Minibinder variants against a Verrucomicrobiales metalloprotease-like domain

The target is the minimal metalloprotease (MMP)-like domain of a predicted Zn-dependent protease from Verrucomicrobiales.

Target sequence: MASRDASLDAVADAVIRTTLHSLPEPVRVAAESCVIEAVNLTDCLAAGEALEDDLLGLFEGAALTEAEPESPLQLPRIRLFIDNLWEFAERDTSRFRDEVRITLLHELGHYLGYNEDEIAHRGLE

Starting minibinder sequence: MLRREDYLGDEPNEQIRAYLERYRARGKVLTDNLYLSVRRPDGTFQVFDNDARLLRTYRRPERAQQ

In silico complex, binder last:
Amino acid sequence: MASRDASLDAVADAVIRTTLHSLPEPVRVAAESCVIEAVNLTDCLAAGEALEDDLLGLFEGAALTEAEPESPLQLPRIRLFIDNLWEFAERDTSRFRDEVRITLLHELGHYLGYNEDEIAHRGLE
Amino acid sequence: MLRREDYLGDEPNEQIRAYLERYRARGKVLTDNLYLSVRRPDGTFQVFDNDARLLRTYRRPERAQQ
Repeated sequence: MASRDASLDAVADAVIRTTLHSLPEPVRVAAESCVIEAVNLTDCLAAGEALEDDLLGLFEGAALTEAEPESPLQLPRIRLFIDNLWEFAERDTSRFRDEVRITLLHELGHYLGYNEDEIAHRGLE
Repeated sequence: MLRREDYLGDEPNEQIRAYLERYRARGKVLTDNLYLSVRRPDGTFQVFDNDARLLRTYRRPERAQQ
């Protein structure tokens, strides 16, 4: 029953909150329509999702105005796979915080309809 | 700006396609603007369209300190 590490969850949740609060208000308000979750990918696989087992993050959904989520799937959604991000960060908390923020900002850019150049220009990377 | 023929391939990614089948099995119409964006284990980002075709890859500059 160790499907979630409360320490990693708490760190990731704090990074998510801090990152969102640092966004320009129009971007932060738009991000409120997106479900943002820090989860273990292993839990998603155990629930039967057909995901690759090594992803660090996932955005899924339509552009900002089209999502109609149902109970088991809430779209638009960003999931940060903190079990894999922890290993990607080589189990270093400072790098883990950076990688959570980087992943979140990049996937938010895609939700908001920015291409890669716009993401870099707006500081969302 | 990348065009579709500028990508590594035009073939659908089978795991992304299988994942998108969840929306179809639920009767949800996938519009042309639905897509998935993933971060891969090497740190790169990839964007797929609703046919699971790879549209874009973004690779962050290599950083030893991160």

All structures and changes in binding here are computed by a model that judges predicted interfaces, and none is measured.

The starting design is the first parent, and round 1 gives it Thr31His/Arg39Thr. Thr31, in a loop, has no lasting target contact. Arg39, on the first strand, pairs its backbone with target Leu56 and Gly57, forms a salt bridge with Glu99 and hydrogen-bonds to Thr103. Do these edits compromise recognition of the target?

Yes, predicted recognition is compromised, and the parent stays. The model cannot place this variant reliably. Losing the salt bridge is a plausible cause, though the edits are not separated.

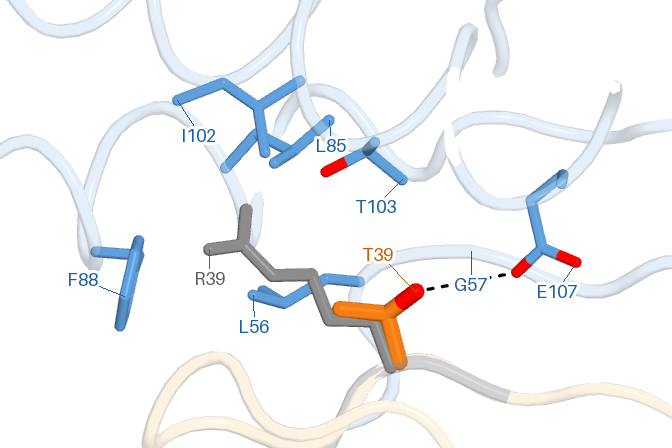
Arg39Thr near target Leu56, Gly57 and Thr103, with the old side chain gray, the new one orange and target residues blue. Only one of the repeated predictions is pictured each time, with dashes for its possible hydrogen bonds; some don't hold up in repeat predictions, and the text doesn't count them.

Loop residue Pro41 of the binder rests against target Asp54. If you tried Pro41Arg in round 2, what would you anticipate for binding?

Essentially no change is predicted, so proline stays. Arg41 hydrogen-bonds to the backbone of target Asp53 and Asp54, and binder Arg40 gains a salt bridge to Asp54. These additions bring no evident benefit.

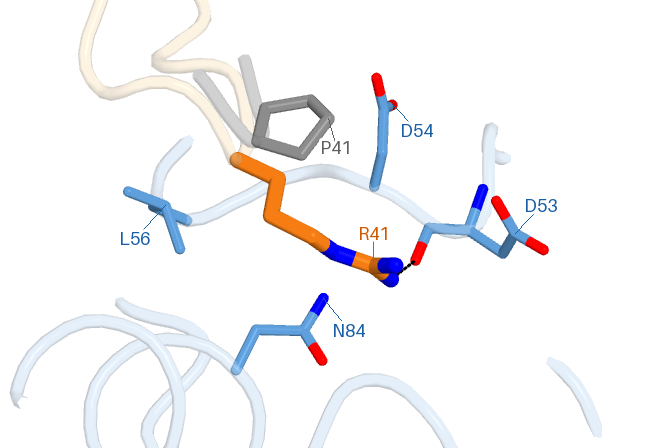
Pro41Arg beside target Asp53 and Asp54.

Round 3 makes Leu34Ile, at a loop residue lying against target Gly61 and Ala62. True or false: the variant no longer binds as well as the parent.

False; it is predicted to bind about as well, and the edit is not kept. Ile34 touches only target Gly61, and binder Arg60 leaves target Ile102. A hydrophobic side chain of the same size seems to serve equally.

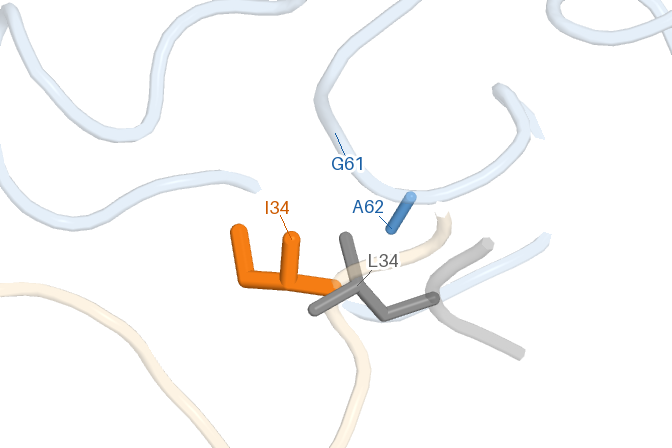
Leu34Ile beside target Gly61 and Ala62.

Round 4 brings Arg39Trp/Pro41Tyr, replacing the arginine that reaches target Glu99 and the proline against target Asp54. Is recognition compromised?

Yes, modelled recognition suffers, and both edits are dropped. No dependable bound structure emerges. Tryptophan's bulky, neutral ring probably substitutes poorly for a flexible, charged chain, but the tyrosine may contribute.

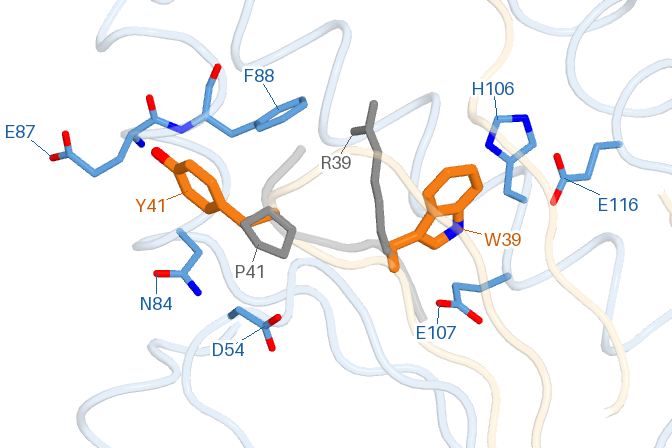
Arg39Trp/Pro41Tyr with target Asp54, Phe88, His106 and Glu107.

Binder Tyr23, on the first helix, hydrogen-bonds to target Glu60 and touches Leu75, while binder Arg39 engages target Glu99 and Thr103. What would you expect from Tyr23His/Arg39Gln in round 5?

A decline is predicted, and the parent stands. The variant's placement is uncertain. Glutamine can hydrogen-bond but lacks a charge, and histidine has less reach than tyrosine, so either edit could be responsible.

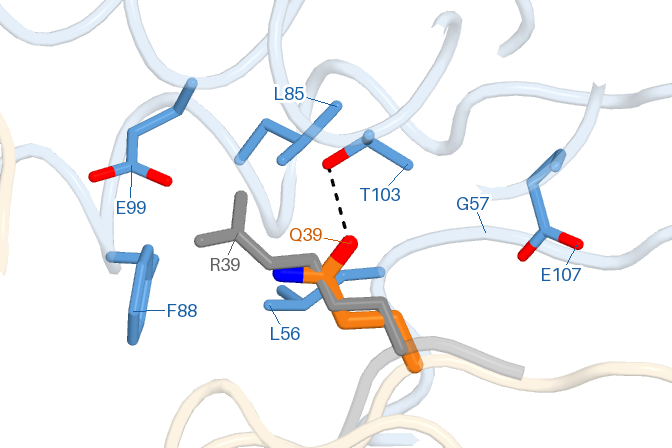
Arg39Gln with target Leu56, Glu99 and Thr103.

Round 6 tries Leu36Lys/Arg39Val on the first strand, where Leu36 lies against target Leu58 and Glu60 and Arg39 pairs with target Glu99. True or false: binding falls below the parent's.

True, computed binding is far weaker, and neither edit survives. With no trustworthy complex to inspect, chemistry suggests two causes: a charge placed against a target leucine, and a charge removed from a salt bridge.

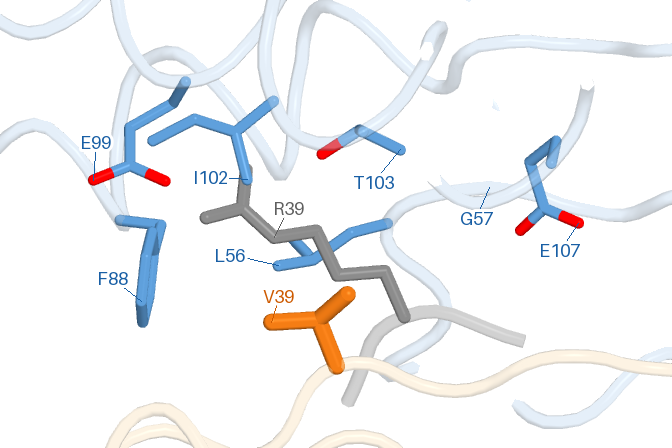
Arg39Val with target Leu56, Glu99 and Thr103.

Binder Arg40, at the end of the first strand, forms a salt bridge with target Glu52 and leans on Leu55. Does Arg40Leu, in round 7, compromise recognition?

Yes, predicted recognition is poorer, so arginine stays. The new contacts cannot be assigned reliably. Leucine might still touch target Leu55, but it cannot pair with Glu52, which suggests that the charge matters.

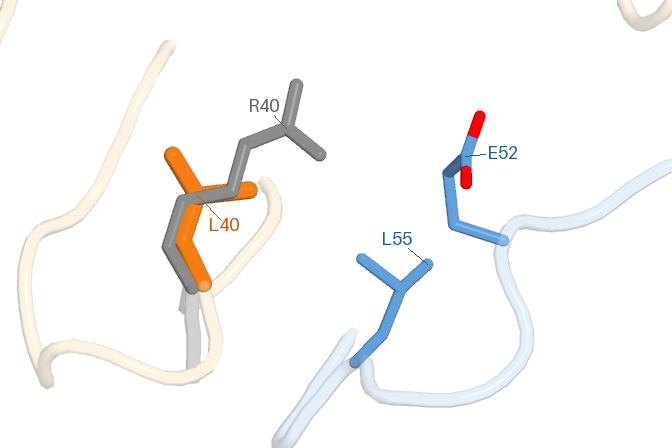
Arg40Leu beside target Glu52 and Leu55.

Round 8 makes Phe45His/Tyr58His. Phe45, on the second strand, covers target Thr103, His106 and Glu107; Tyr58, on the third, meets target His106 and Glu116. What outcome would you anticipate?

The model predicts a decline and finds no convincing arrangement, so the parent remains. Smaller, more polar rings may cover this helical surface less well, though the loss cannot be assigned to either position.

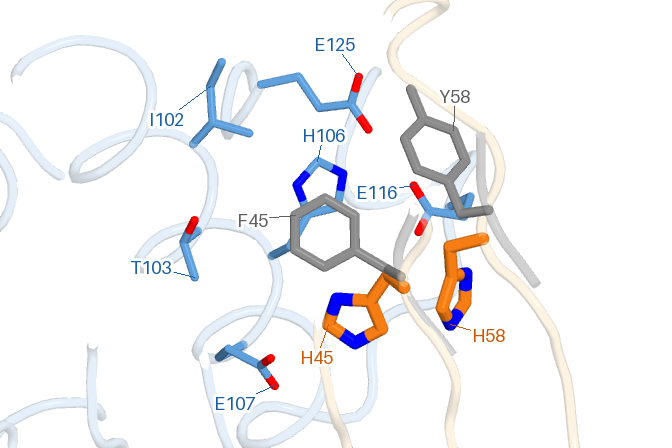
Phe45His/Tyr58His with target Thr103, His106, Glu107 and Glu116.

Round 9 applies Leu34Phe to the loop leucine beside target Gly61 and Ala62. True or false: the binder now holds the target less well than the parent does.

False; it is predicted to bind far better and becomes the new parent. Phe34 lies against target Glu60 and Gly61. Binder Tyr35 gains a hydrogen bond to the backbone of target Tyr111, while binder Val47 leaves target His110. Glycine leaves its backbone exposed, and a flat ring probably covers that surface better than branched leucine or isoleucine.

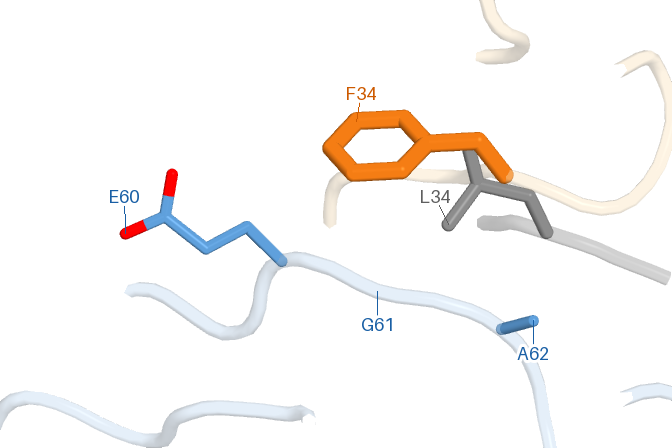
Leu34Phe with target Glu60, Gly61 and Ala62.

Round 10 makes Leu36Arg, at the strand leucine touching target Leu58 and Glu60. Does it compromise recognition?

Yes, severely in the prediction, and leucine stays. No reliable complex is obtained. Although target Glu60 is acidic, this site probably needs hydrophobic packing against Leu58, which also fits the result with lysine in round 6.

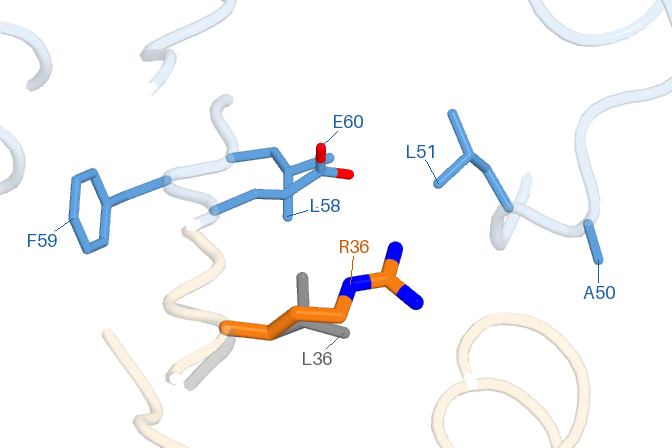
Leu36Arg with target Leu51, Leu58 and Glu60.

Round 11 tries Arg39Ile alone, changing the side chain that bonds to target Glu99 and Thr103. What would you expect for binding?

A large decline is predicted, and the edit is discarded. Ile39 keeps the backbone pairing with target Leu56 and Gly57 and touches Thr103 and Glu107, but the salt bridge and side-chain hydrogen bond vanish. Contacts of binder Phe45 and Tyr58 also shift. Arginine's reach and charge appear important, consistent with every other replacement here.

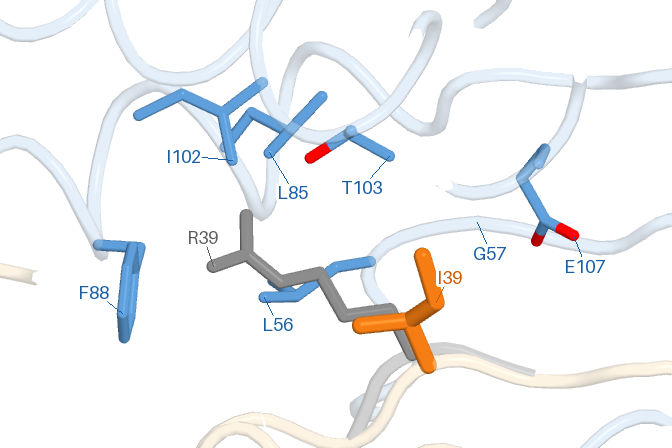
Arg39Ile with target Leu56, Gly57, Thr103 and Glu107.

Round 12 makes Pro41Lys/Ala64Glu. Pro41 touches target Asp54, while Ala64, in the binder's tail, has no regular partner. True or false: the variant binds less well than the parent.

False; predicted binding is about the same, and the parent is retained. Lys41 adds a backbone hydrogen bond with target Asp54, which also gains a salt bridge from binder Arg40, and binder Glu64 stays free. As in round 2, extra contacts here yield no clear gain.

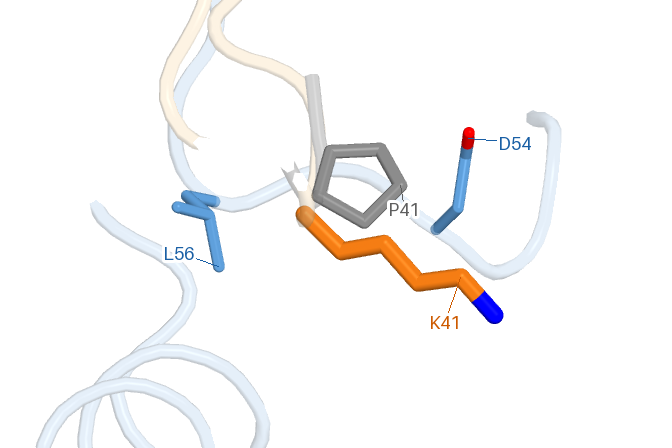
Pro41Lys beside target Asp54 and Leu56.

In the current parent, loop residue Asn33 touches target Glu66 and hydrogen-bonds to Glu68. Does Asn33Glu, in round 13, compromise recognition?

No, modelled recognition is essentially unaffected, and the edit is set aside. Glu33 still touches target Glu66 but loses the hydrogen bond, which may be too exposed to water to contribute much.

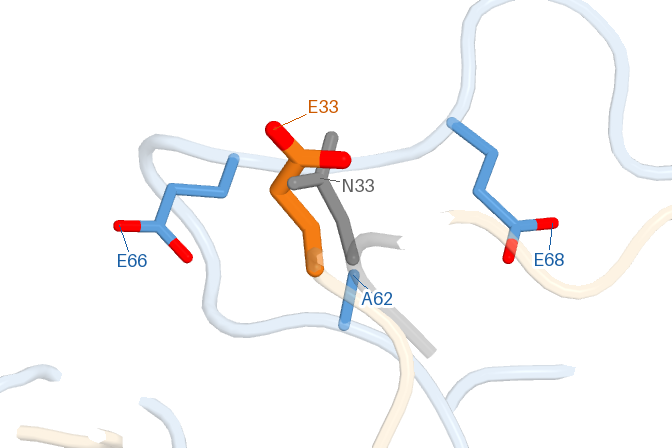
Asn33Glu with target Ala62, Glu66 and Glu68.

Round 14 makes Tyr19Phe/Val38Leu. Helix residue Tyr19 nestles against target Leu51, Leu58 and Glu60 and hydrogen-bonds to Glu60 and Arg79; strand residue Val38 touches target Leu55. What outcome would you anticipate?

Predicted binding declines, so neither edit is kept. Phe19 retains only target Leu51. Leu38 reaches target Leu55 and Leu58, while binder Arg40 loses its contact with Leu55. The missing hydroxyl is a likely cause, but crowding by the larger leucine cannot be excluded.

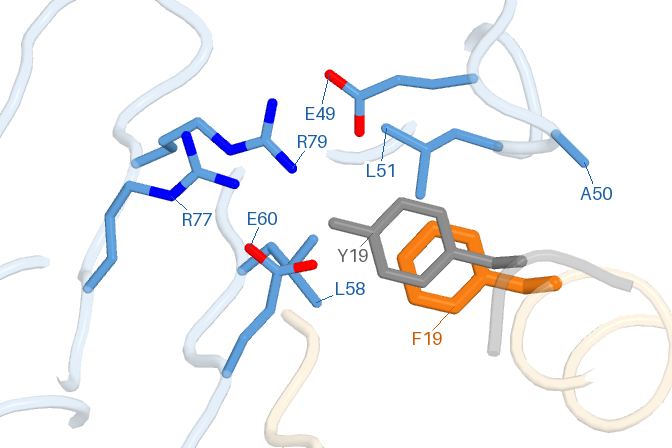
Tyr19Phe with target Leu51, Leu58, Glu60 and Arg79.

Binder Tyr35, on the first strand, touches target Phe59, Ala62, Ala63 and His110, pairs its backbone with Gly61 and hydrogen-bonds to the backbone of Tyr111. True or false: Tyr35Asn, in round 15, weakens binding.

False; the variant is expected to bind about as well, and tyrosine stays. Asn35 keeps the backbone pairing and hydrogen-bonds to target His110. Binder Ser37 and Val47 settle against target Phe59 and His110, respectively, perhaps compensating for the ring.

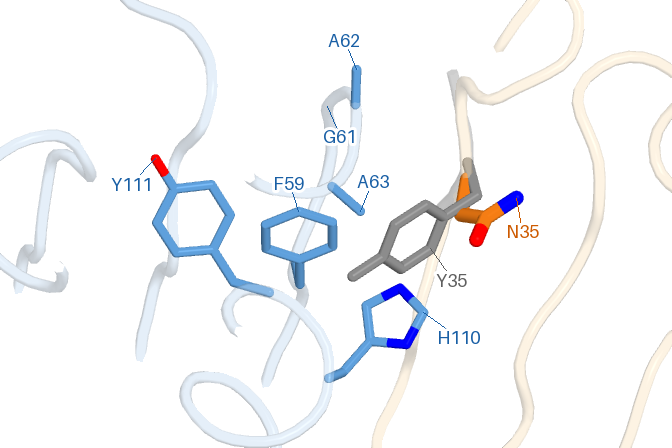
Tyr35Asn with target Phe59, Gly61, His110 and Tyr111.

Round 16 makes Arg22Gln/Asn33Asp. Helix residue Arg22 only grazes target Glu49, and Asn33 contacts target Glu66 and Glu68. Do these edits compromise recognition?

No, predicted recognition improves, and both are carried forward. Gln22 hydrogen-bonds to the backbone of target Gly48 and Ala50 and rests on Glu49 and Ala50. Asp33 shifts to target Ala62, and binder Val29 gains a backbone hydrogen bond to target Gln74. Glutamine's amide may suit the target loop's exposed backbone, but neither edit is tested alone.

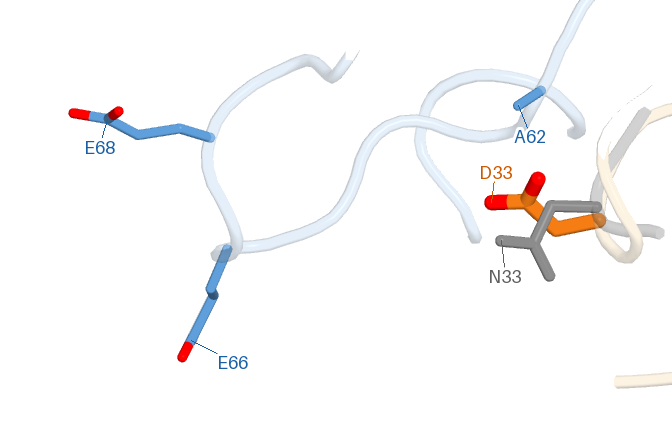
Asn33Asp with target Ala62, Glu66 and Glu68.

The best design overall carries Arg22Gln/Asn33Asp/Leu34Phe. It has a confidently modelled interface and is predicted to bind far better than the start.

Final sequence: MLRREDYLGDEPNEQIRAYLEQYRARGKVLTDDFYLSVRRPDGTFQVFDNDARLLRTYRRPERAQQ

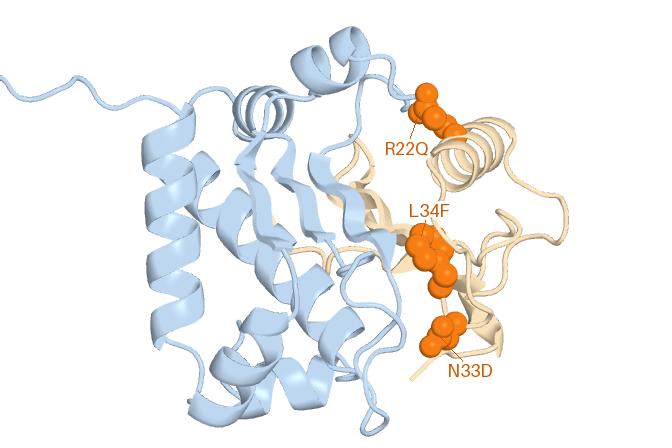
The final complex, with the target pale blue, the binder pale orange and the side chains that differ from the start as orange spheres.

The predictions favor a binder strand whose positions 35, 37 and 39 pair with the target backbone between Leu56 and Gly61. Along that strand they favor hydrophobic Leu36 against target Leu58, and Arg39 and Arg40 facing target Glu99 and Glu52. Just before it, an aromatic ring at position 34 gives the largest predicted gain. Paired edits give less certain support to binder Tyr19 and Tyr23 near target Glu60, to large aromatics at binder positions 45 and 58 over target His106, and to binder Gln22 together with Asp33.

Binder positions 33 and 41 tolerate the charged side chains tried, and position 35 accepts asparagine. The predictions argue most strongly against putting a positive charge at position 36 or removing the arginine at 39, and they also disfavor trading the charge at 40 for a hydrophobic side chain.